# Substitutions in a minibinder for a CBS-domain protein

The starting design is a 71-residue minibinder that lays its extended N-terminal segment along a CBS-domain-containing membrane protein from Halanaerobiales. The target sequence may represent just one domain of that protein.

Target sequence: MSIVKKYMMRTLNSVCASDKLEDVIEVMHRTEMSVLPVVSYENEFLGTIYGKNILRNIIPEEYGFLESHRLLYEVNQAAENLDEIKDKKVKEYMSTNTVPIKEMSKMDNLADIMLHNDESYLFVINEDNKLRGYISRADLLCYLLDVGEDRR

Starting binder: PTITYFEYIDVDDDLSPEERREILQKTAKINAEYIKAHPESAEQTKRVAKSVYDDPDIQELLEELLDEALQ

Predicted structure:
Amino acid sequence: MSIVKKYMMRTLNSVCASDKLEDVIEVMHRTEMSVLPVVSYENEFLGTIYGKNILRNIIPEEYGFLESHRLLYEVNQAAENLDEIKDKKVKEYMSTNTVPIKEMSKMDNLADIMLHNDESYLFVINEDNKLRGYISRADLLCYLLDVGEDRR
Amino acid sequence: PTITYFEYIDVDDDLSPEERREILQKTAKINAEYIKAHPESAEQTKRVAKSVYDDPDIQELLEELLDEALQ
Repeated sequence: MSIVKKYMMRTLNSVCASDKLEDVIEVMHRTEMSVLPVVSYENEFLGTIYGKNILRNIIPEEYGFLESHRLLYEVNQAAENLDEIKDKKVKEYMSTNTVPIKEMSKMDNLADIMLHNDESYLFVINEDNKLRGYISRADLLCYLLDVGEDRR
Repeated sequence: PTITYFEYIDVDDDLSPEERREILQKTAKINAEYIKAHPESAEQTKRVAKSVYDDPDIQELLEELLDEALQ
């Protein structure tokens, strides 16, 4: 039986609710992670900040899905909109409805969770809600490759 | 400052004391380098260090090794 604790990645790049969006964007860029965990000062999992949610807040809503005239105006307008929010706090943009994974959970359960919820990363906690690690979609795929090799 | 980086290596129950210490020394060095570059995050990084292992003896040893690496 393979549990999440055995396979989770143990590099923690976390932010707190009081951090500024500008600083979070820098972390996302430097780590190449578009999703980061939000934690308390005691390393308790509080939620998730998504790059896609930051982008959603800087693209004008009135356009929705516009095909033909979007690219030039959207970039300049998005940059201006970002300047307006970059000093605001993670707390204002984080998701609090993201459910983390318990570290003693079975790896077999993760495929359904990732596919059903369209998540690229699942953050992992212990029984005291402390952040312990994460599983990416790539990590799950690597686990599945290992299962296939063990059956040969 | 509250942005935190922490990296650690699993410590299996069947490791020798020497293997355990080697892993924890590596962990301490990596995270001490981050603290030296970002001194404002030192206290939060130390709190994270206490929360990533279950065994109190491992927690205490990592804390000692981290303090040594920061001297």

All structures and outcomes here are model predictions, untested by experiment.

The binder's Thr4, Phe6 and Tyr8 form backbone hydrogen bonds with the target's Ser14, Leu12 and Arg10, respectively, much as neighboring strands do. In the binder's second helix, Gln44 and Arg47 rest against target Tyr41, while farther along Asp54 forms salt bridges with target Lys5 and Arg132.

Each variant is compared with the parent, the best design so far. Residues belong to the binder unless identified as the target's.

## Thr2 to Val and Glu7 to Met

What happens when these polar residues in the N-terminal segment become hydrophobic?

Prediction: The calculation strongly disfavors the pair. In the parent, Thr2 lies against target Tyr41 and Glu7 grazes target Arg10 and Thr11. The variant cannot be placed reliably, so its contacts offer no explanation.

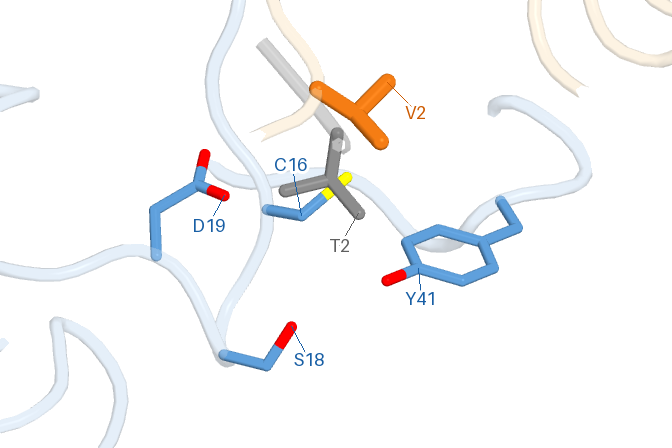
Thr2 to Val near target Cys16, Asp19 and Tyr41, with the old side chain gray, the new one orange and target residues blue. In every panel, a dashed line is a polar contact in that particular model; the description keeps to bonds found in a majority of the models.

## Thr2 to Val and Arg20 to Lys

How does the same valine fare alongside a change in the first helix?

Prediction: Predicted affinity rises, and this variant becomes the parent. Val2 keeps the contact with target Tyr41, adds packing against target Cys16, and makes backbone hydrogen bonds to target Cys16 and Asp19. Neither Arg20 nor Lys20 steadily touches the target. Elsewhere, Phe6 gains contact with target Leu12 and Leu131, while Asp10 loses its salt bridge to target Arg10.

Better anchoring of the N-terminus plausibly helps, though neither substitution is tested alone. The contrast also casts suspicion on Met7 in the previous variant.

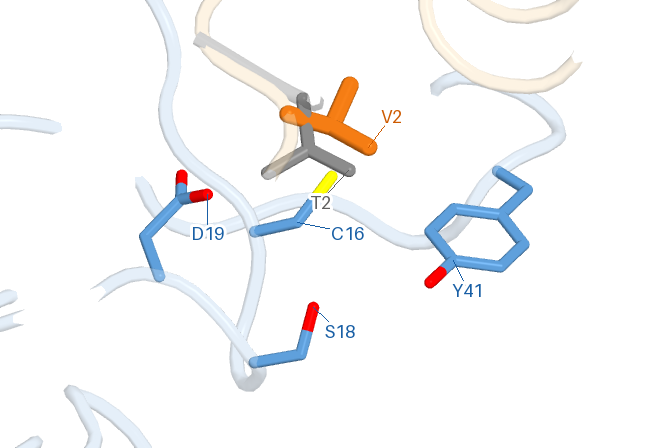
Thr2 to Val beside target Cys16, Ser18, Asp19 and Tyr41.

## Phe6 to Ile and Asp13 to Val

Can branched hydrocarbons replace a ring and an acid?

Prediction: The predicted effect is strongly negative. Ile6 keeps the backbone bond to target Leu12 and the packing against target Leu12 and Leu131, but loses the ring's contact with target Arg132. Val13 cannot form Asp13's salt bridge to target Arg10. Either loss could matter.

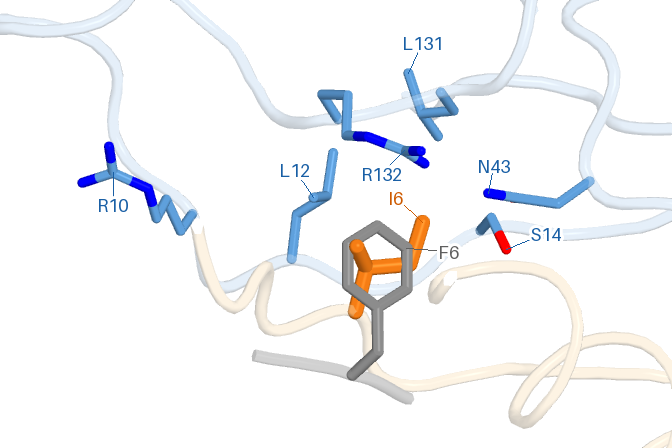
Phe6 to Ile among target Arg10, Leu12, Leu131 and Arg132.

## Phe6 to Val and Val52 to Ile

What follows from shrinking position 6 and enlarging loop position 52?

Prediction: Predicted affinity falls sharply. Val6 only brushes target Arg10 and Thr11, giving up Phe6's packing and its backbone bond to target Leu12. Thr4's bond to target Ser14 also disappears. Ile52 adds a backbone hydrogen bond to target Arg132, which Val52 merely grazed, but this seems little compensation for the loosened segment.

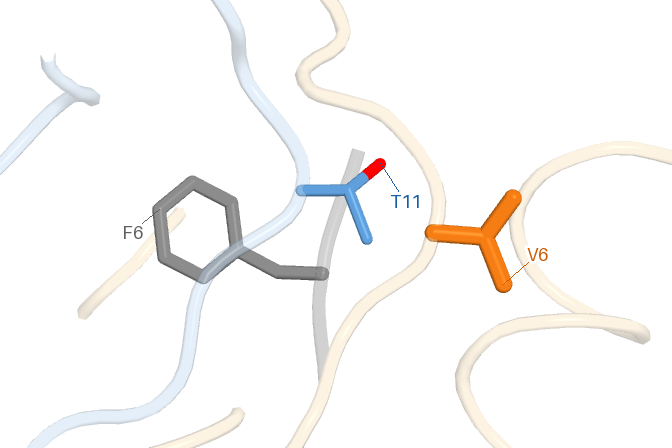
Phe6 to Val near target Thr11, with the old binder laid onto the new pose.

## Glu7 to Pro and His38 to Tyr

What do a proline in the extended segment and a larger loop aromatic do?

Prediction: This variant is heavily disfavored by the calculation. Pro7 loses Glu7's contact with target Thr11. Tyr38 engages target Glu26 and Arg30, whereas His38 only skimmed target Asp23. However, the binder shifts, and Val2 leaves target Cys16, Asp19 and Tyr41. Proline's constrained backbone may disturb the segment's alignment.

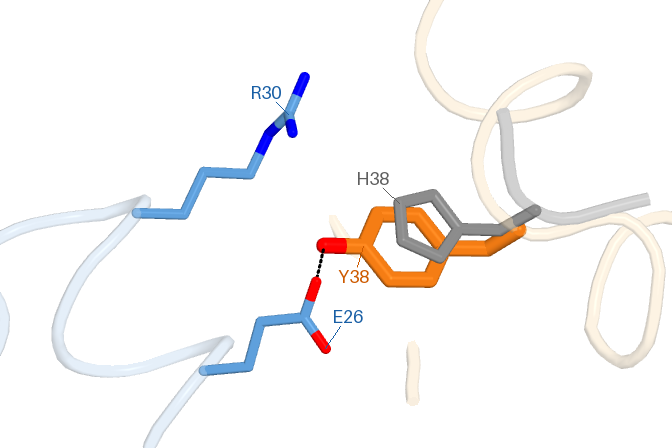
His38 to Tyr beside target Glu26 and Arg30, with the old binder laid onto the new pose.

## Phe6 to Leu and Ser51 to Asp

Can leucine stand in for the ring while loop position 51 gains a charge?

Prediction: Predicted affinity decreases substantially, and the pose moves. Leu6 holds target Leu12 but loses target Leu131 and Arg132, perhaps lacking the ring's breadth. Asp51 gives up Ser51's contact with target Glu42, a like-charged residue that might repel it.

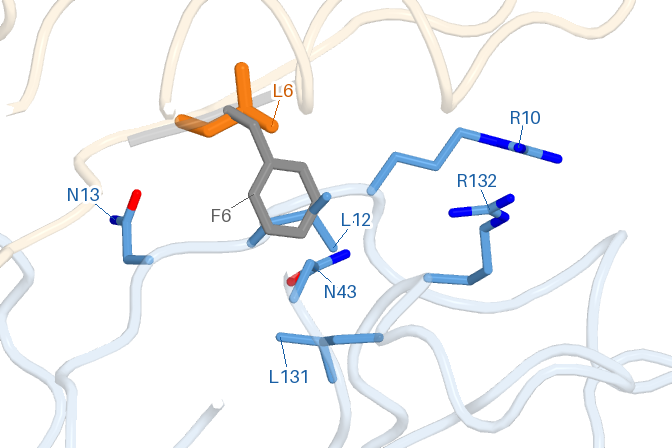
Phe6 to Leu near target Leu12, Leu131 and Arg132.

## Ile3 to Ser and Gln44 to Leu

What if the N-terminal segment becomes more polar and the second helix less so?

Prediction: The calculation disfavors this by a wide margin and finds no dependable binding arrangement. In the parent, Ile3 covers target Asp23 and Val27, and Gln44 meets target Tyr41. Serine offers less hydrophobic surface and leucine lacks an amide, but their separate effects are unknown.

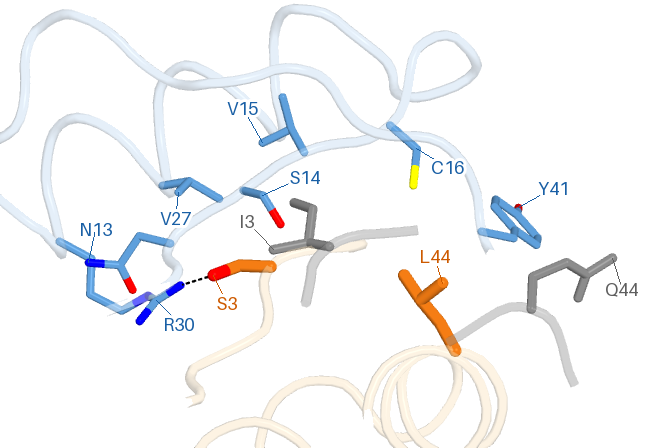
Ile3 to Ser and Gln44 to Leu, with target residues including Cys16, Val27 and Tyr41.

## Val2 to Asn and Tyr34 to Asn

How do amides fare at the N-terminus and in the first helix?

Prediction: The predicted effect is positive, and both substitutions pass into the new parent. Asn2 retains Val2's packing against target Cys16 and Tyr41 and its backbone bond to target Asp19. It trades the backbone bond to target Cys16 for a hydrogen bond to target Tyr41. Position 34 has no steady target contact before or after. Tyr5 moves from target Thr11 and Asn13 onto the helix bearing target Val27, Arg30 and Thr31.

A compact amide can both pack and hydrogen-bond, which may suit this site, although Asn34 could contribute indirectly.

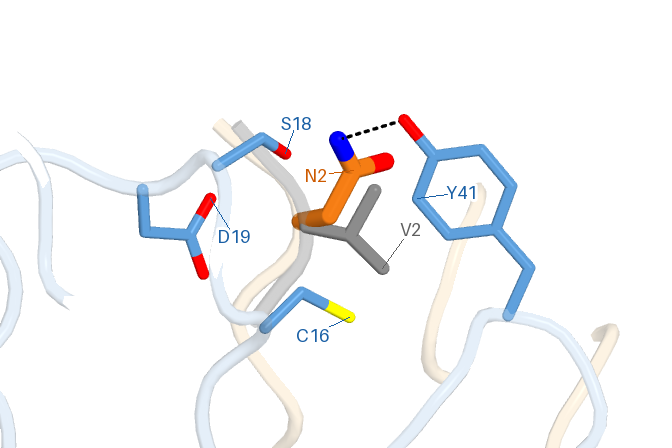
Val2 to Asn beside target Cys16, Ser18, Asp19 and Tyr41.

## Gln44 to Trp and Arg47 to Ile

What comes of making the second helix more hydrophobic?

Prediction: Predicted affinity falls steeply. Trp44 touches target Cys16 and Val39, but loses Gln44's contact with target Tyr41 and its hydrogen bond to the backbone of target Ser40. Ile47, like Arg47, leans on target Tyr41. Ser51 gains contacts while Tyr5 and Phe6 lose some, suggesting that the added bulk unsettles the N-terminal segment.

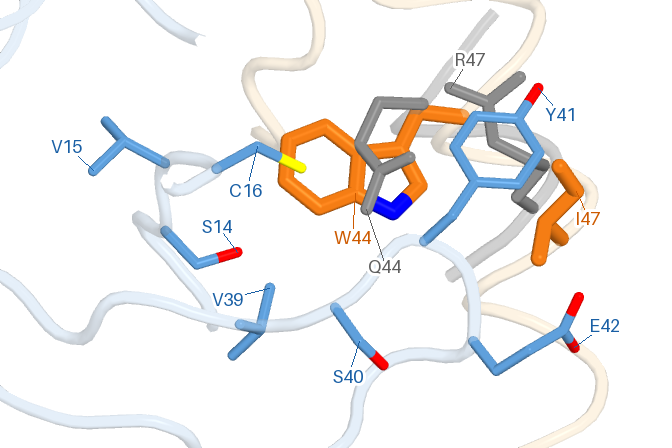
Gln44 to Trp and Arg47 to Ile near target Cys16, Val39, Ser40 and Tyr41.

## Ile9 to Leu and Tyr53 to Trp

How much do conservative changes at the interface's edge matter?

Prediction: The effect is predicted to be strongly negative, with no trustworthy pose. In the parent, Ile9 and Tyr53 only graze target Arg10 and Arg132, respectively. Such faint contacts do not explain the result.

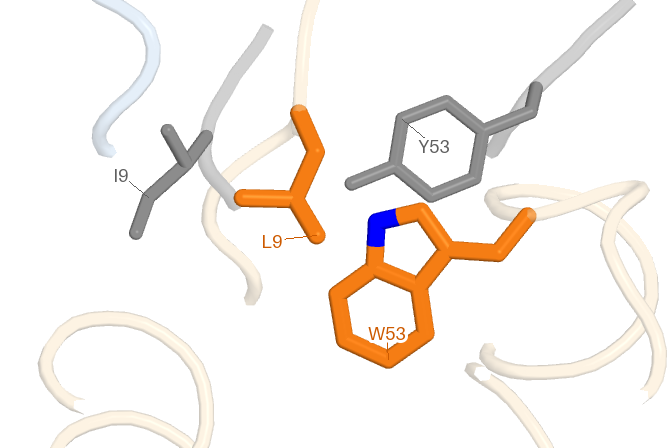
Ile9 to Leu and Tyr53 to Trp, with no target residue close enough to be drawn.

## Thr4 to Tyr and Ser51 to Phe

What happens when small hydroxyl side chains become aromatic?

Prediction: Predicted affinity decreases greatly. Phe51 settles against target Glu42 and Asn43 and makes a backbone bond to target Arg132, all of which Ser51 only brushed. Tyr4, however, loses Thr4's backbone bond to target Ser14, and the grips of Asn2 and Gln44 loosen. Those losses appear to outweigh the new packing.

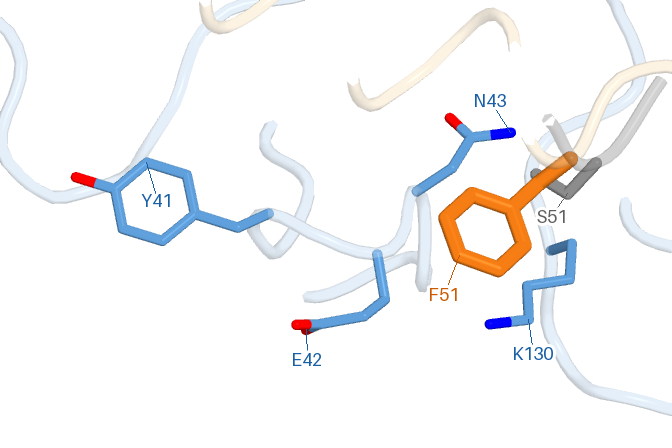
Ser51 to Phe among target Tyr41, Glu42, Asn43 and Lys130.

## Ile9 to Ala and Asp54 to Asn

What is the effect of trimming position 9 and neutralizing loop position 54?

Prediction: The pair is strongly disfavored by the calculation, and its placement is uncertain. Asp54 sits near the like charge of target Glu103 but forms a salt bridge with target Arg132; asparagine would remove both interactions. Ile9 hardly contacts the target, yet it also changes in the other variant from this parent that could not be placed, so it may support the binder's own shape.

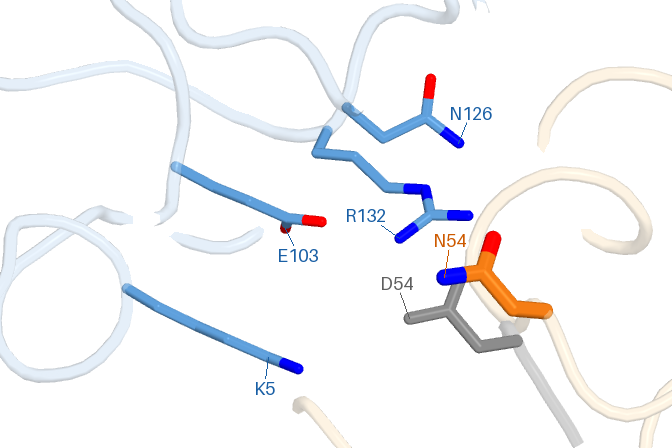
Asp54 to Asn near target Lys5, Glu103 and Arg132, with the variant laid onto the parent's pose.

## Tyr8 to Arg and Arg47 to Glu

How does the interface respond to a new positive charge and a charge reversal?

Prediction: Predicted affinity falls markedly. Tyr8 contacts target Arg10, Leu12 and Arg132 through packing and hydrogen bonds. Arg8 instead bonds to the backbone of target Tyr7 and Met8 and forms a salt bridge with target Asp139. Glu47 nearly lets go of target Tyr41. Asn2 and Thr4 also change partners, suggesting that the segment slips out of register.

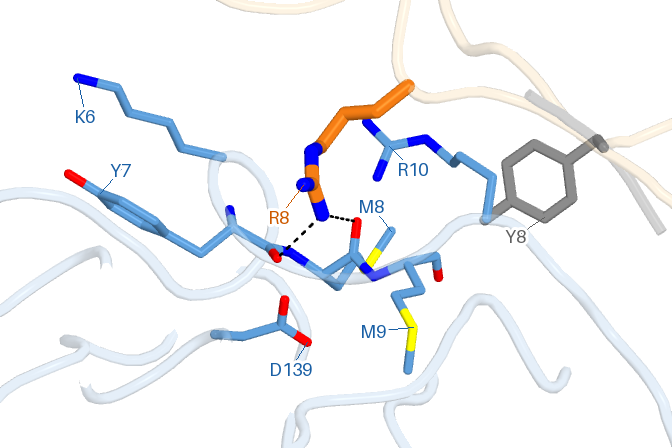
Tyr8 to Arg near target Tyr7, Met8 and Asp139, with the old binder laid onto the new pose.

## Asn2 to Ile and Thr4 to Leu

How do larger hydrophobic side chains fare near the N-terminus?

Prediction: The predicted effect is large and negative. Leu4 preserves the backbone bond to target Ser14 and adds packing there. But the pose shifts: Ile2 abandons target Cys16, Asp19 and Tyr41 for target Thr31, and Tyr5 leaves the target helix. Since valine fitted at position 2, size may matter more than hydrophobicity.

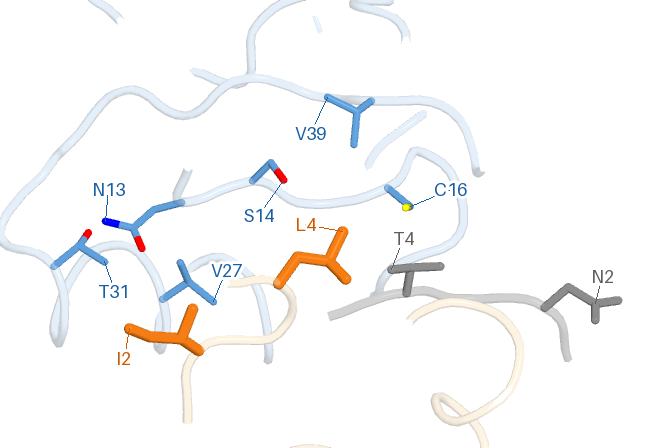
Asn2 to Ile and Thr4 to Leu near target Ser14, Cys16 and Thr31, with the old binder laid onto the new pose.

## Tyr5 to Met and Gln44 to Glu

What follows when a ring becomes a flexible chain and an amide becomes an acid?

Prediction: Predicted affinity decreases sharply as the binder repositions. Met5 keeps only target Val27 from Tyr5's patch. Glu44 retains target Tyr41 but loses target Cys16 and the bond to the backbone of target Ser40, possibly because a carboxylate cannot donate a hydrogen bond.

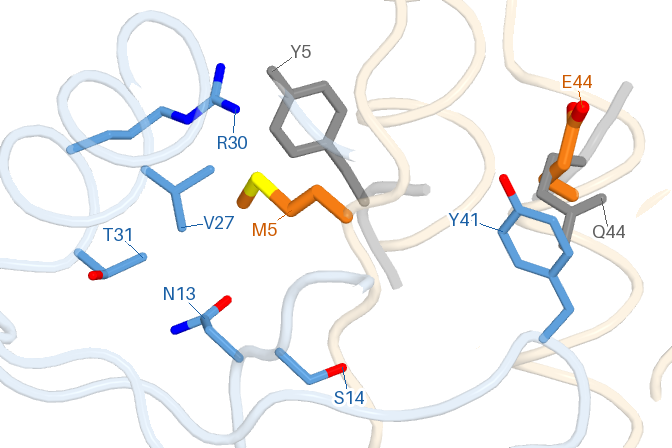
Tyr5 to Met and Gln44 to Glu near target Val27, Arg30, Thr31 and Tyr41, with the old binder laid onto the new pose.

## Phe6 to Val and Tyr8 to Gln

Can smaller side chains replace both rings?

Prediction: The calculation strongly disfavors the exchange. Backbone pairing with target Leu12 and Arg10 survives, but Val6 loses Phe6's bonds to target Thr11 and Asn13. Gln8 still reaches target Arg132 but no longer covers target Leu12. The pose shifts, suggesting that the rings help seat the segment.

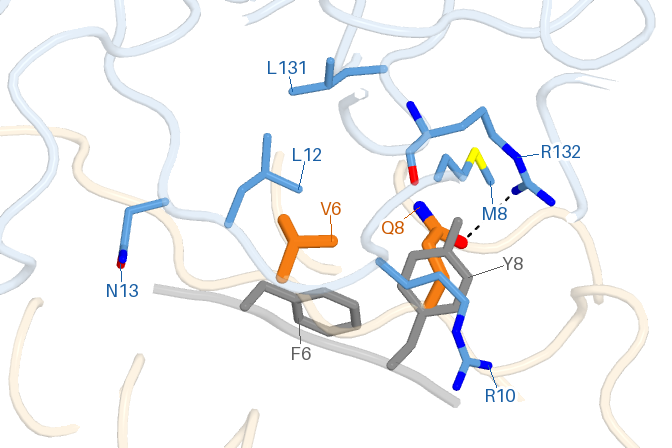
Tyr8 to Gln and Phe6 to Val near target Arg10, Leu12 and Arg132.

## Asn2 to Asp and Asp10 to Ala

What if a negative charge moves from position 10 to position 2?

Prediction: Predicted affinity falls considerably. Asp2 keeps Asn2's contacts but brings a like charge close to target Asp19. Ala10 still touches target Arg10, without the salt bridge. Both changes plausibly worsen the electrostatics.

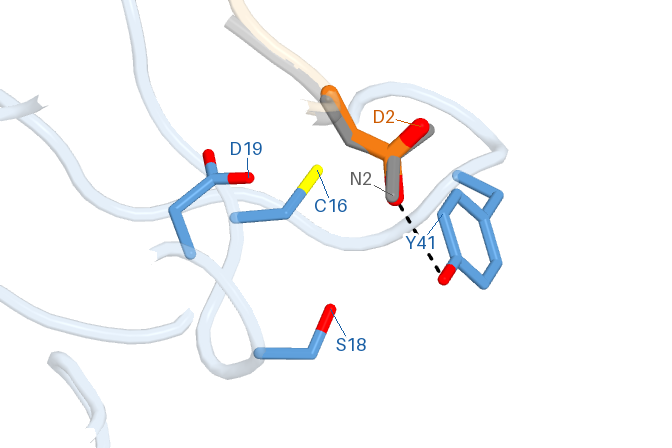
Asn2 to Asp beside target Cys16, Ser18, Asp19 and Tyr41.

## Pro1 to Asp and Phe6 to Pro

What do an acidic first residue and a proline at position 6 do?

Prediction: The predicted effect is strongly negative, and no reliable pose emerges. Pro6 lacks both the aromatic ring and the backbone NH available for pairing with target Leu12. Asp1 might also be repelled by target Asp19 and Asp23, which Pro1 skims.

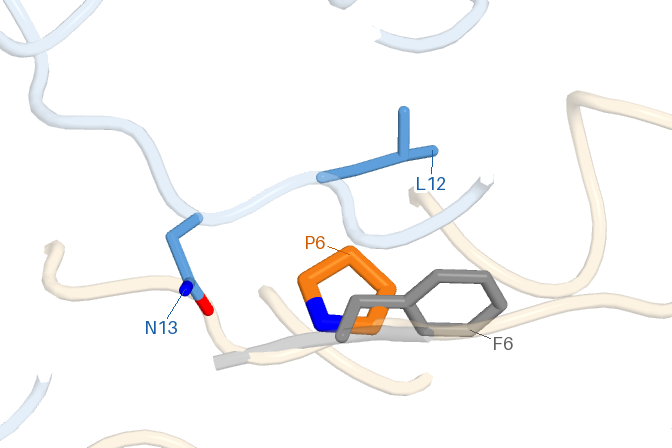
Phe6 to Pro beside target Leu12 and Asn13.

## What this target wants from a binder

The best design carries Asn2, Lys20 and Asn34. The calculation strongly favors it over the start and models its interface with confidence.

Final binder: PNITYFEYIDVDDDLSPEEKREILQKTAKINAENIKAHPESAEQTKRVAKSVYDDPDIQELLEELLDEALQ

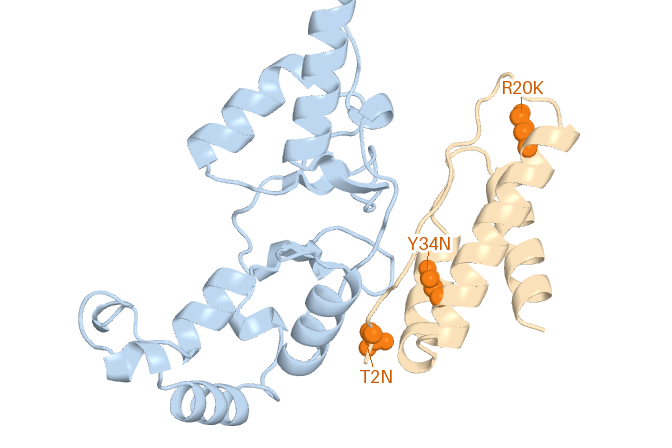
The final complex, with the target pale blue, the binder pale orange and side chains that differ from the start as orange spheres.

Because substitutions come in pairs, individual preferences remain inferences. The predictions favor an extended segment whose positions 4, 6 and 8 pair with the backbone of target Ser14, Leu12 and Arg10. They favor a compact, neutral residue at position 2, best of all asparagine among those tried, and hydrophobic Ile3 against target Val27. Aromatics appear to suit position 5, against the target helix, and positions 6 and 8, over target Leu12.

Around that segment, the favored design keeps Gln44's amide near target Ser40 and Arg47 against target Tyr41. Its acids Asp10, Glu40 and Asp54 meet target Arg10, Arg30 and Arg132, respectively.

The predictions argue against prolines at positions 6 and 7, bulky residues at 2, 4 and 44, acids near target Asp19, and replacing Phe6 or Ile9. New contacts elsewhere bring no predicted gain in the variants that loosen or displace the N-terminal segment.